Nanobody design against a FeoA-like protein

The target was the ferrous iron transporter FeoA-like domain-containing protein from Fusibacter.

Target sequence: MALTNAVIGKHVVLNTINGSDKLKRKLRDMGLTDGVRFMPVLKTRNGPMVVEIRGTRLAISDQIAAMLDVTPASV

Starting nanobody, numbered sequentially along the chain: QVQLVESGGGSVQAGGSLRLSCAASGSTLSNYLVGWFRQAPGKEREGVAALLIEDVIAYYADSVKGRFTVSLDNAKNTVYLQMNSLKPEDTALYYCAAEPGAGLSSFRGRKLRYWGQGTQVTVSA

Co-folded model of the target and the binder:
Amino acid sequence: MALTNAVIGKHVVLNTINGSDKLKRKLRDMGLTDGVRFMPVLKTRNGPMVVEIRGTRLAISDQIAAMLDVTPASV
Amino acid sequence: QVQLVESGGGSVQAGGSLRLSCAASGSTLSNYLVGWFRQAPGKEREGVAALLIEDVIAYYADSVKGRFTVSLDNAKNTVYLQMNSLKPEDTALYYCAAEPGAGLSSFRGRKLRYWGQGTQVTVSA
């Protein structure tokens, strides 16, 4: 599912990034690698989504969040 | 060439807030990474936050997550660092730096072309 539909406060696993090769490299350098477990921690209405990856945080646009295909992590 | 001037530093009590400004001149920041760094006495300079302006991606180090926010005012060609819930450990000289076309690897490596002079932030207990 797209990250935009993920439950805030629940961990997810990244399947793939549906974007340009340049954007994929930038996001991977920030820790969004295939199979990474991370958590959306905050979402503003029609604004940025904040995710937490290995203790750091990224604020990304809705457009970028929609490019991230994720699955819920095991409970 | 880009010149960066920081402002907004000062002294506050723990729990207080400050907003730092990084005013850029000489070029627009549209395709730049702008990073905020800090250096306390006797410590290495560390990156605390970065803004990839073209992609509209903000990054925050663990030590400042949830407390600091970076933003851009395009009209003023200025990047801000909003610092909330300040702690004595945030006391440092804060620098902004910029690199055209850069990713987070340049920020982590402190390999940025343009640096400001720094602004002092002091947080008392």

All structures and effects described here came from computation, and none was measured in an experiment.

1. The first step made the replacements D55V/Y59D in the nanobody's CDR2. D55 had formed a salt bridge with target K26, and Y59 had rested on target T56 and L58. The modelled interaction became much weaker, with no reliable binding pose. Losing an ion pair and an aromatic contact together may have cost too much.

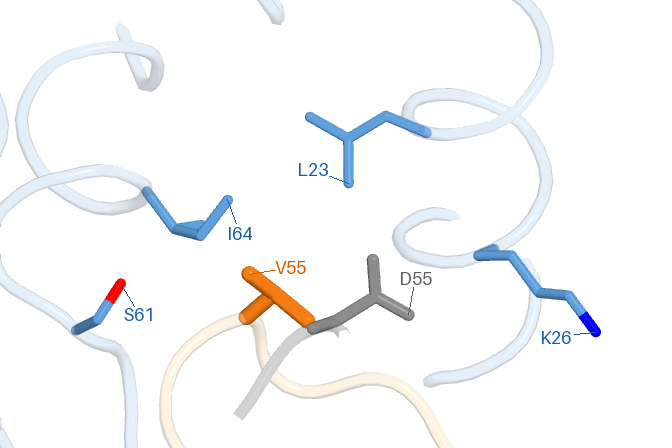
D55V near target L23, K26 and I64, with the old side chain gray, the new one orange and target residues blue. Here and below, any dashes link polar atoms that lie close in one sampled model; some don't hold up in repeat predictions, and the text doesn't count them.

2. Y59R/R108Y changed the same tyrosine along with CDR3's R108, which hydrogen-bonded to the backbone of target D29. The calculation strongly disfavored the pair and could not place the nanobody with confidence. Arginine plausibly suited target L58 less well than a ring did.

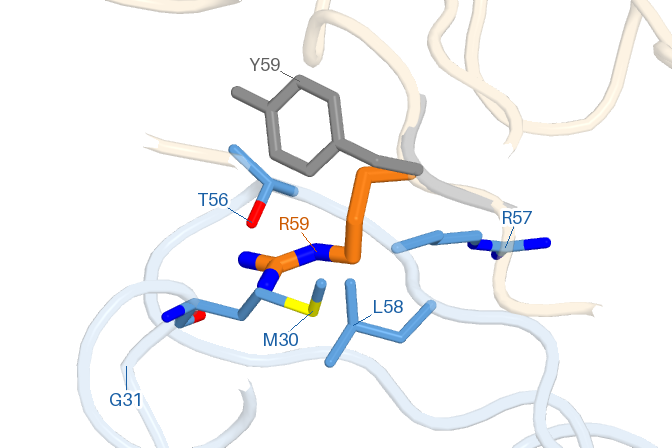
Y59R beside target T56, R57 and L58.

3. Next came V56E/L104M. V56 in CDR2 only grazed target A59, I60 and S61, while L104 in CDR3 lay against target M30. The predicted effect was strongly positive, and this became the best design so far. E56 remained peripheral, but M104 reached target D29 as well as M30. The longer, flexible methionine may have fitted this helix better, although the glutamate could also have contributed.

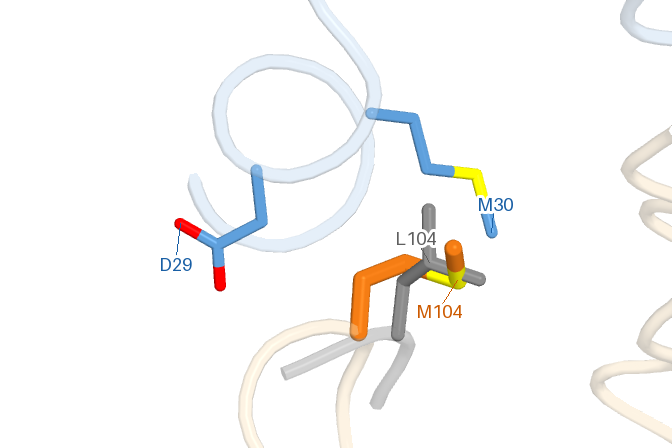
L104M beside target D29 and M30.

4. L52E/A58Y altered two CDR2 residues: L52 packed against target K26 and M30, and A58 made a backbone hydrogen bond with target A59. The modelled interaction weakened sharply, leaving no dependable pose. A charge beside methionine, or a bulky ring where the backbones met, could have been responsible.

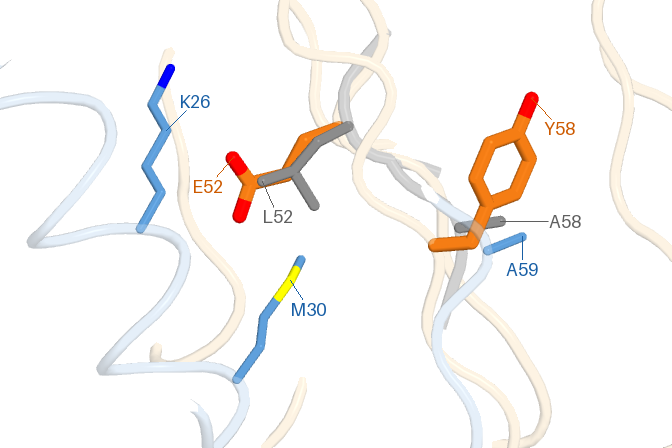
L52E/A58Y near target K26, M30 and A59.

5. D55W/A58I enlarged both the salt-bridge partner of target K26 and the alanine paired with target A59. The predicted effect was strongly negative, and the pose was uncertain. Tryptophan may have been too large, or branched isoleucine may have crowded the backbone pairing.

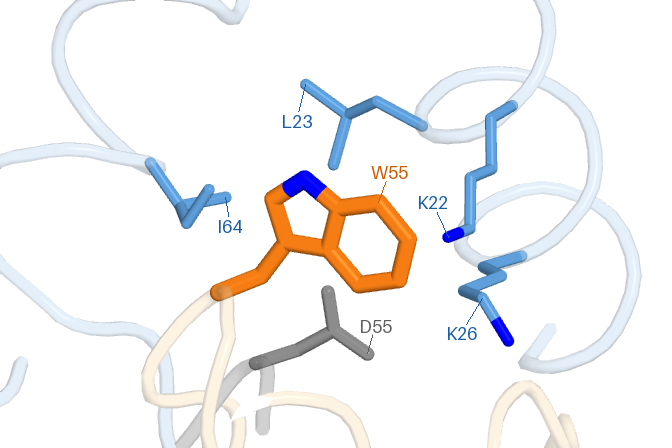
D55W near target K22, L23, K26 and I64.

6. Y59E/R108S removed the ring lying on target T56 and L58 and the arginine reaching target D29. This was heavily disfavored by the calculation, which found no convincing complex. Glutamate offered little nonpolar surface, and serine was probably too short to preserve the hydrogen bond.

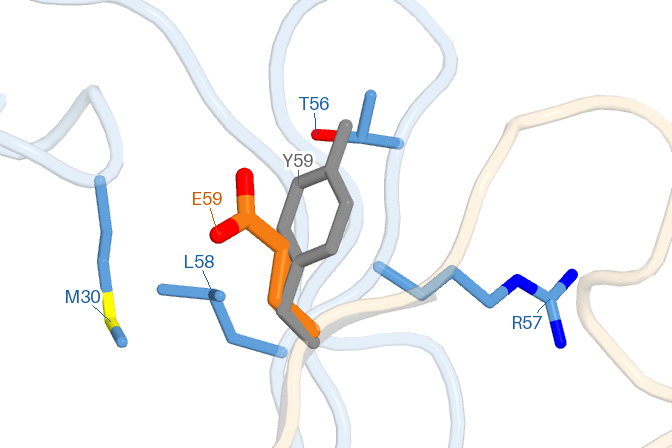
Y59E beside target T56, R57 and L58.

7. I57R/R108W again changed the partner of target D29, together with CDR2's I57, which nestled among target M30, I60 and I64. The modelled interaction was far weaker, without a trustworthy pose. Burying a charge in that hydrophobic patch was a likely penalty.

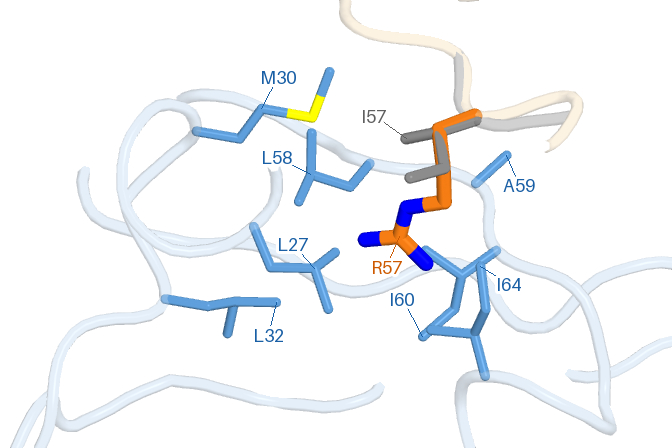
I57R among target L27, M30, I60 and I64.

8. E99D/A102G shortened two CDR3 residues, neither in steady contact with the target. The calculation favored the pair, and it was carried forward. The new residues made no steady contacts either, so the contacts did not explain the gain; a change in loop shape or flexibility was one possibility.

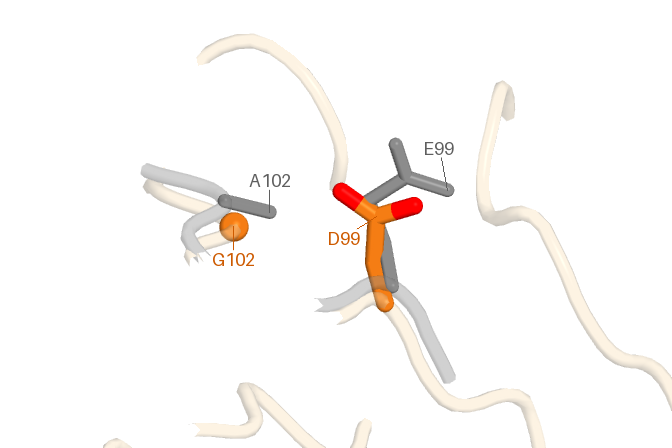
E99D/A102G, with no target residue close enough to be drawn.

9. A58T/R108V put branched side chains at the residues hydrogen-bonded to the backbone of target A59 and D29. The predicted effect was strongly negative, and no pose was credible. Valine's side chain could not donate a hydrogen bond, and threonine may have crowded the target strand.

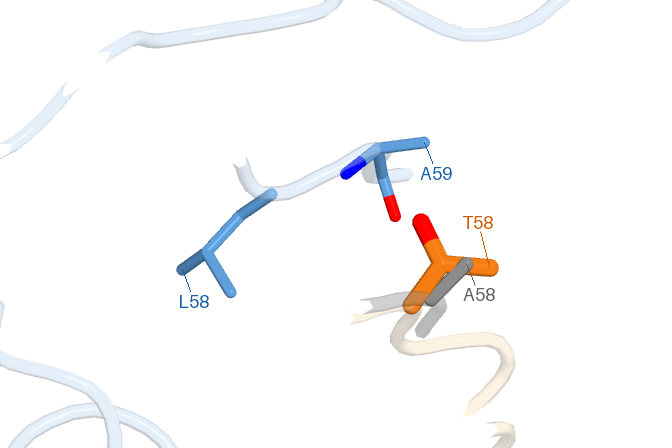
A58T beside target L58 and A59.

10. I57W/M104I changed two residues touching target M30, the first also meeting I60 and I64, the second D29. The modelled interaction became much weaker and the placement unreliable. Both replacements were hydrophobic, suggesting that size and shape mattered too.

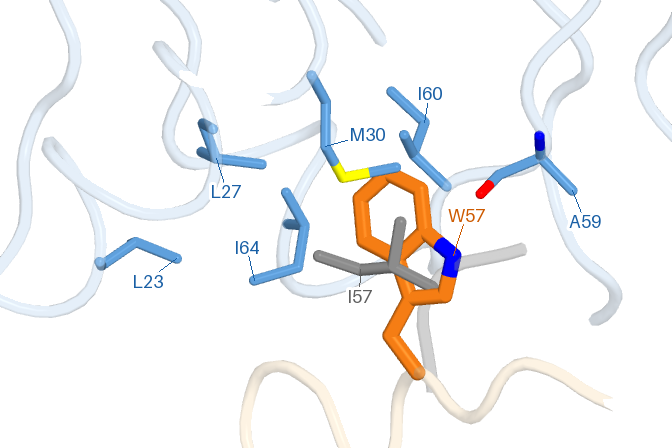
I57W among target L27, M30, I60 and I64.

11. E56V/Y59E restored the original valine at the edge of the site, near target A59, I60 and S61, and replaced the ring on target T56 and L58. The calculation strongly disfavored this variant and gave no secure pose. Valine had been compatible with a pose at the start, making the charge at position 59 the likelier cause.

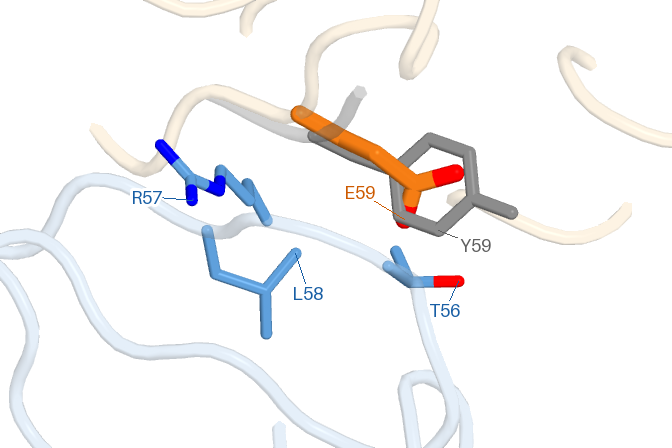
Y59E next to target T56, R57 and L58.

12. A58G/M104R trimmed the alanine paired with target A59 and replaced the methionine on target D29 and M30. The predicted effect was very negative, with no well-defined complex. Glycine may have loosened the strand, while arginine, despite the nearby aspartate, may have packed poorly on M30.

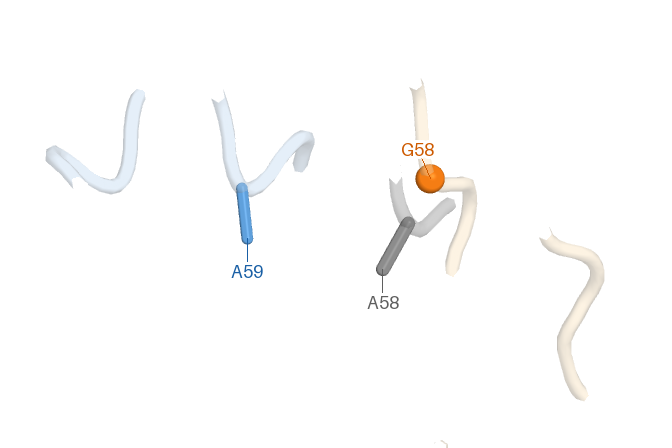
A58G beside target A59.

13. E56I/M104L changed the glutamate skimming target A59, I60 and S61 and returned the methionine on target D29 and M30 to leucine. The modelled interaction was much weaker. A pose persisted, and nanobody E54 even gained salt bridges to target K22 and K26, but L104 touched only M30 and I56 merely brushed A59. This echoed step 3 without showing which position mattered more.

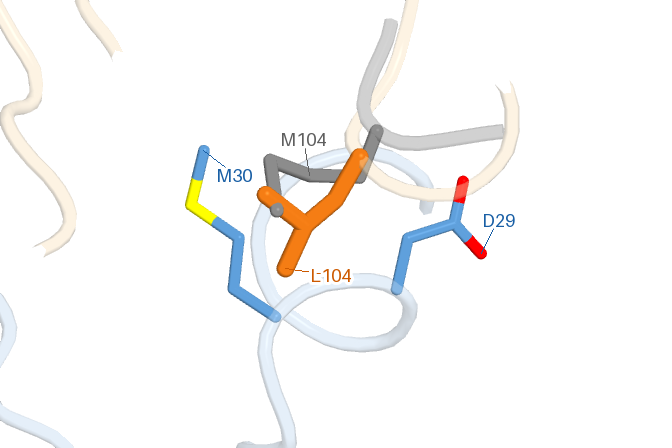
M104L beside target D29 and M30.

14. A58T/Y59D altered neighbors that lay along the target strand at A59, T56 and L58. The pair was strongly disfavored by the calculation, and its position was unresolved. Ring loss and branching beside the backbone pairing were again plausible causes.

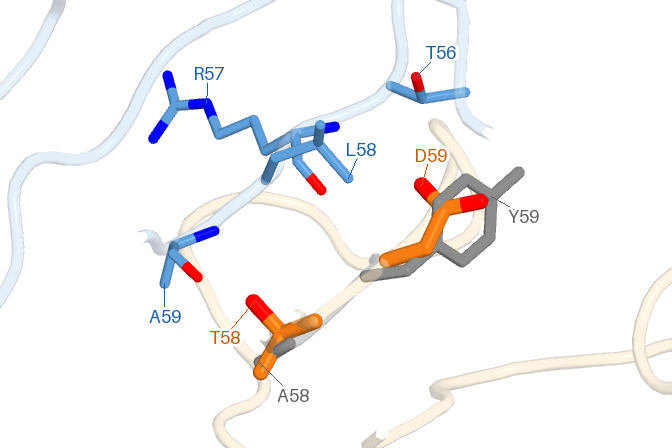
A58T/Y59D along target T56, R57, L58 and A59.

15. E56T/Y59N placed neutral polar residues at the marginal contact near target S61 and the aromatic contact on target T56 and L58. The predicted effect was strongly negative, and no pose was convincing. Asparagine carried no charge, hinting that the missing ring was itself a problem.

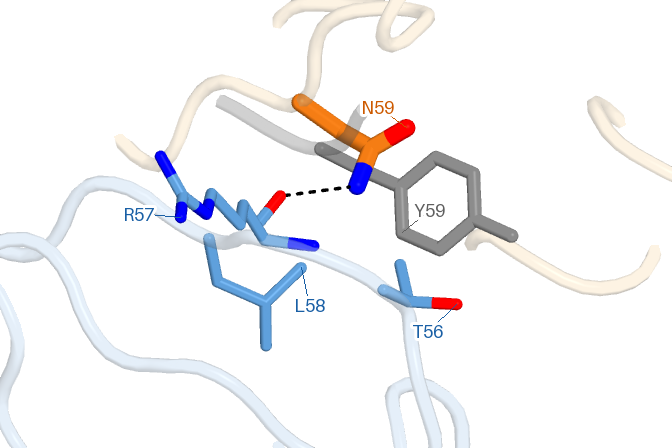
Y59N beside target T56, R57 and L58.

16. D55F/G103D replaced the aspartate bridging to target K26 and a CDR3 glycine with no steady contact. The modelled interaction grew stronger, giving a new best design so far. F55 packed against target K22, L23 and K26, while D103 took over the K26 salt bridge despite lying near the like-charged target D29. Nanobody E54 also paired with target K22, I57 reached target L27, and G101 gained a backbone hydrogen bond to K26. The two replacements apparently worked together, adding nonpolar contact while keeping the lysine paired.

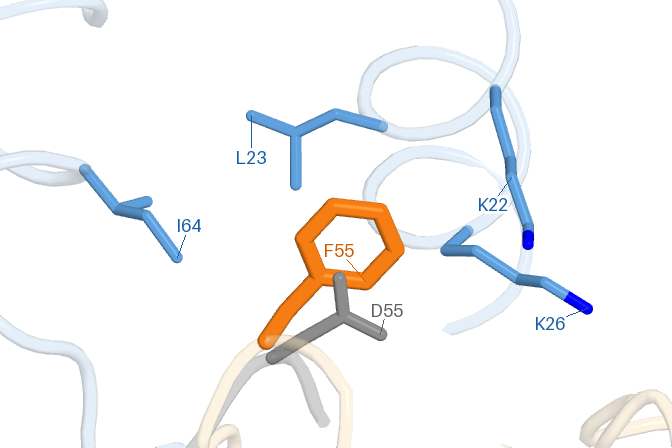
D55F near target K22, L23, K26 and I64.

17. T28D/Y59F changed a CDR1 residue with no steady target contact and removed the hydroxyl from the ring on target T56 and L58. The predicted effect was essentially neutral, and the pair was not kept. D28 made no steady contact, F59 preserved the packing, and nanobody E54 now also leaned on target K22. The ring, rather than its hydroxyl, seemed to matter.

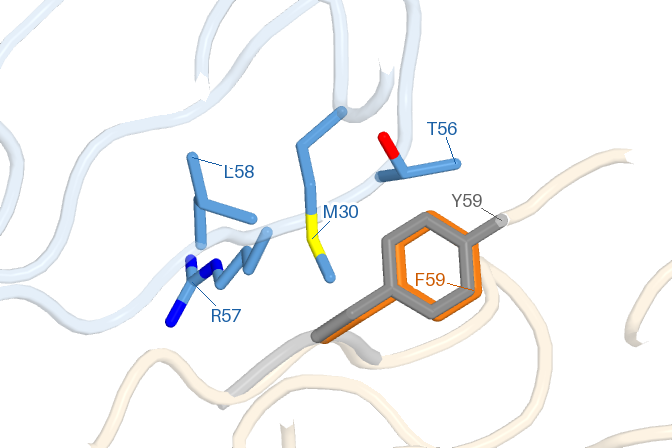
Y59F beside target T56, R57 and L58.

18. F55A/D103E removed the ring on target K22, L23 and K26 and lengthened the acid paired with K26. The calculation heavily disfavored this, yielding no reliable pose. Alanine probably left the helix uncovered, and glutamate may have shifted the charge unfavorably.

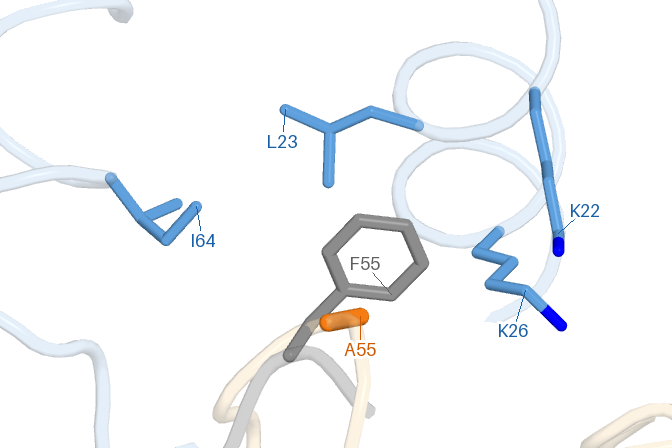
F55A near target K22, L23, K26 and I64.

19. I57E/G102Y changed the isoleucine surrounded by target L27, M30, L58, I60 and I64, and a glycine whose backbone now hydrogen-bonded to target K26. The modelled interaction became far weaker, with the pose in doubt. A buried acid was a likely liability, and tyrosine may have distorted CDR3.

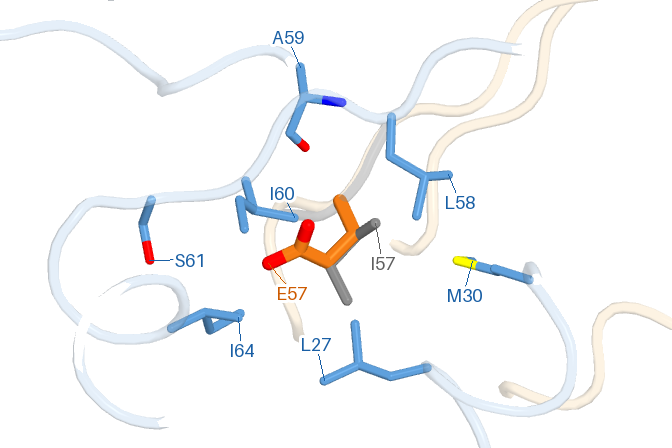
I57E among target L27, M30, L58, I60 and I64.

The best design overall came from step 16 and carried D55F/V56E/E99D/A102G/G103D/L104M. Its modelled interaction was much stronger than the starting one, and its interface was predicted with confidence.

Final sequence: QVQLVESGGGSVQAGGSLRLSCAASGSTLSNYLVGWFRQAPGKEREGVAALLIEFEIAYYADSVKGRFTVSLDNAKNTVYLQMNSLKPEDTALYYCAADPGGDMSSFRGRKLRYWGQGTQVTVSA

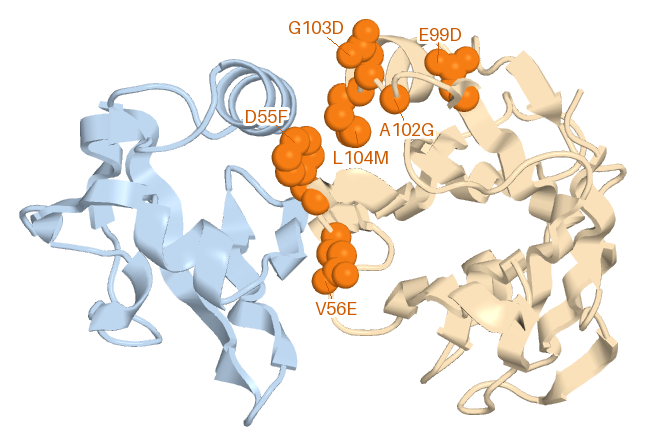
The final complex, with the target pale blue, the nanobody pale orange and side chains differing from the start as orange spheres.

Since replacements always came in pairs, preferences at single positions remained inferences. The predictions favored a binder that covered the target's hydrophobic patch, with isoleucine at 57 in the center, leucine at 52 and methionine at 104 on target M30, and phenylalanine at 55 against target K22, L23 and K26. Along the target strand, they favored backbone pairing through nanobody A58 and Y60, with alanine retained at 58 and tyrosine or phenylalanine at 59.

Around the rim, the favored design paired its E54 and D103 with target K22 and K26, and its framework K65 with target E52. It also kept glycines at 101 and 102 close to target K26, R108 on the backbone of target D29, and glutamate at 56. The calculations argued against charge or extra bulk at 57, loss of the ring at 59, and replacing A58 or R108. At 55, variants with valine, alanine or tryptophan were disfavored, and phenylalanine was favored in the company of an aspartate that kept target K26 paired.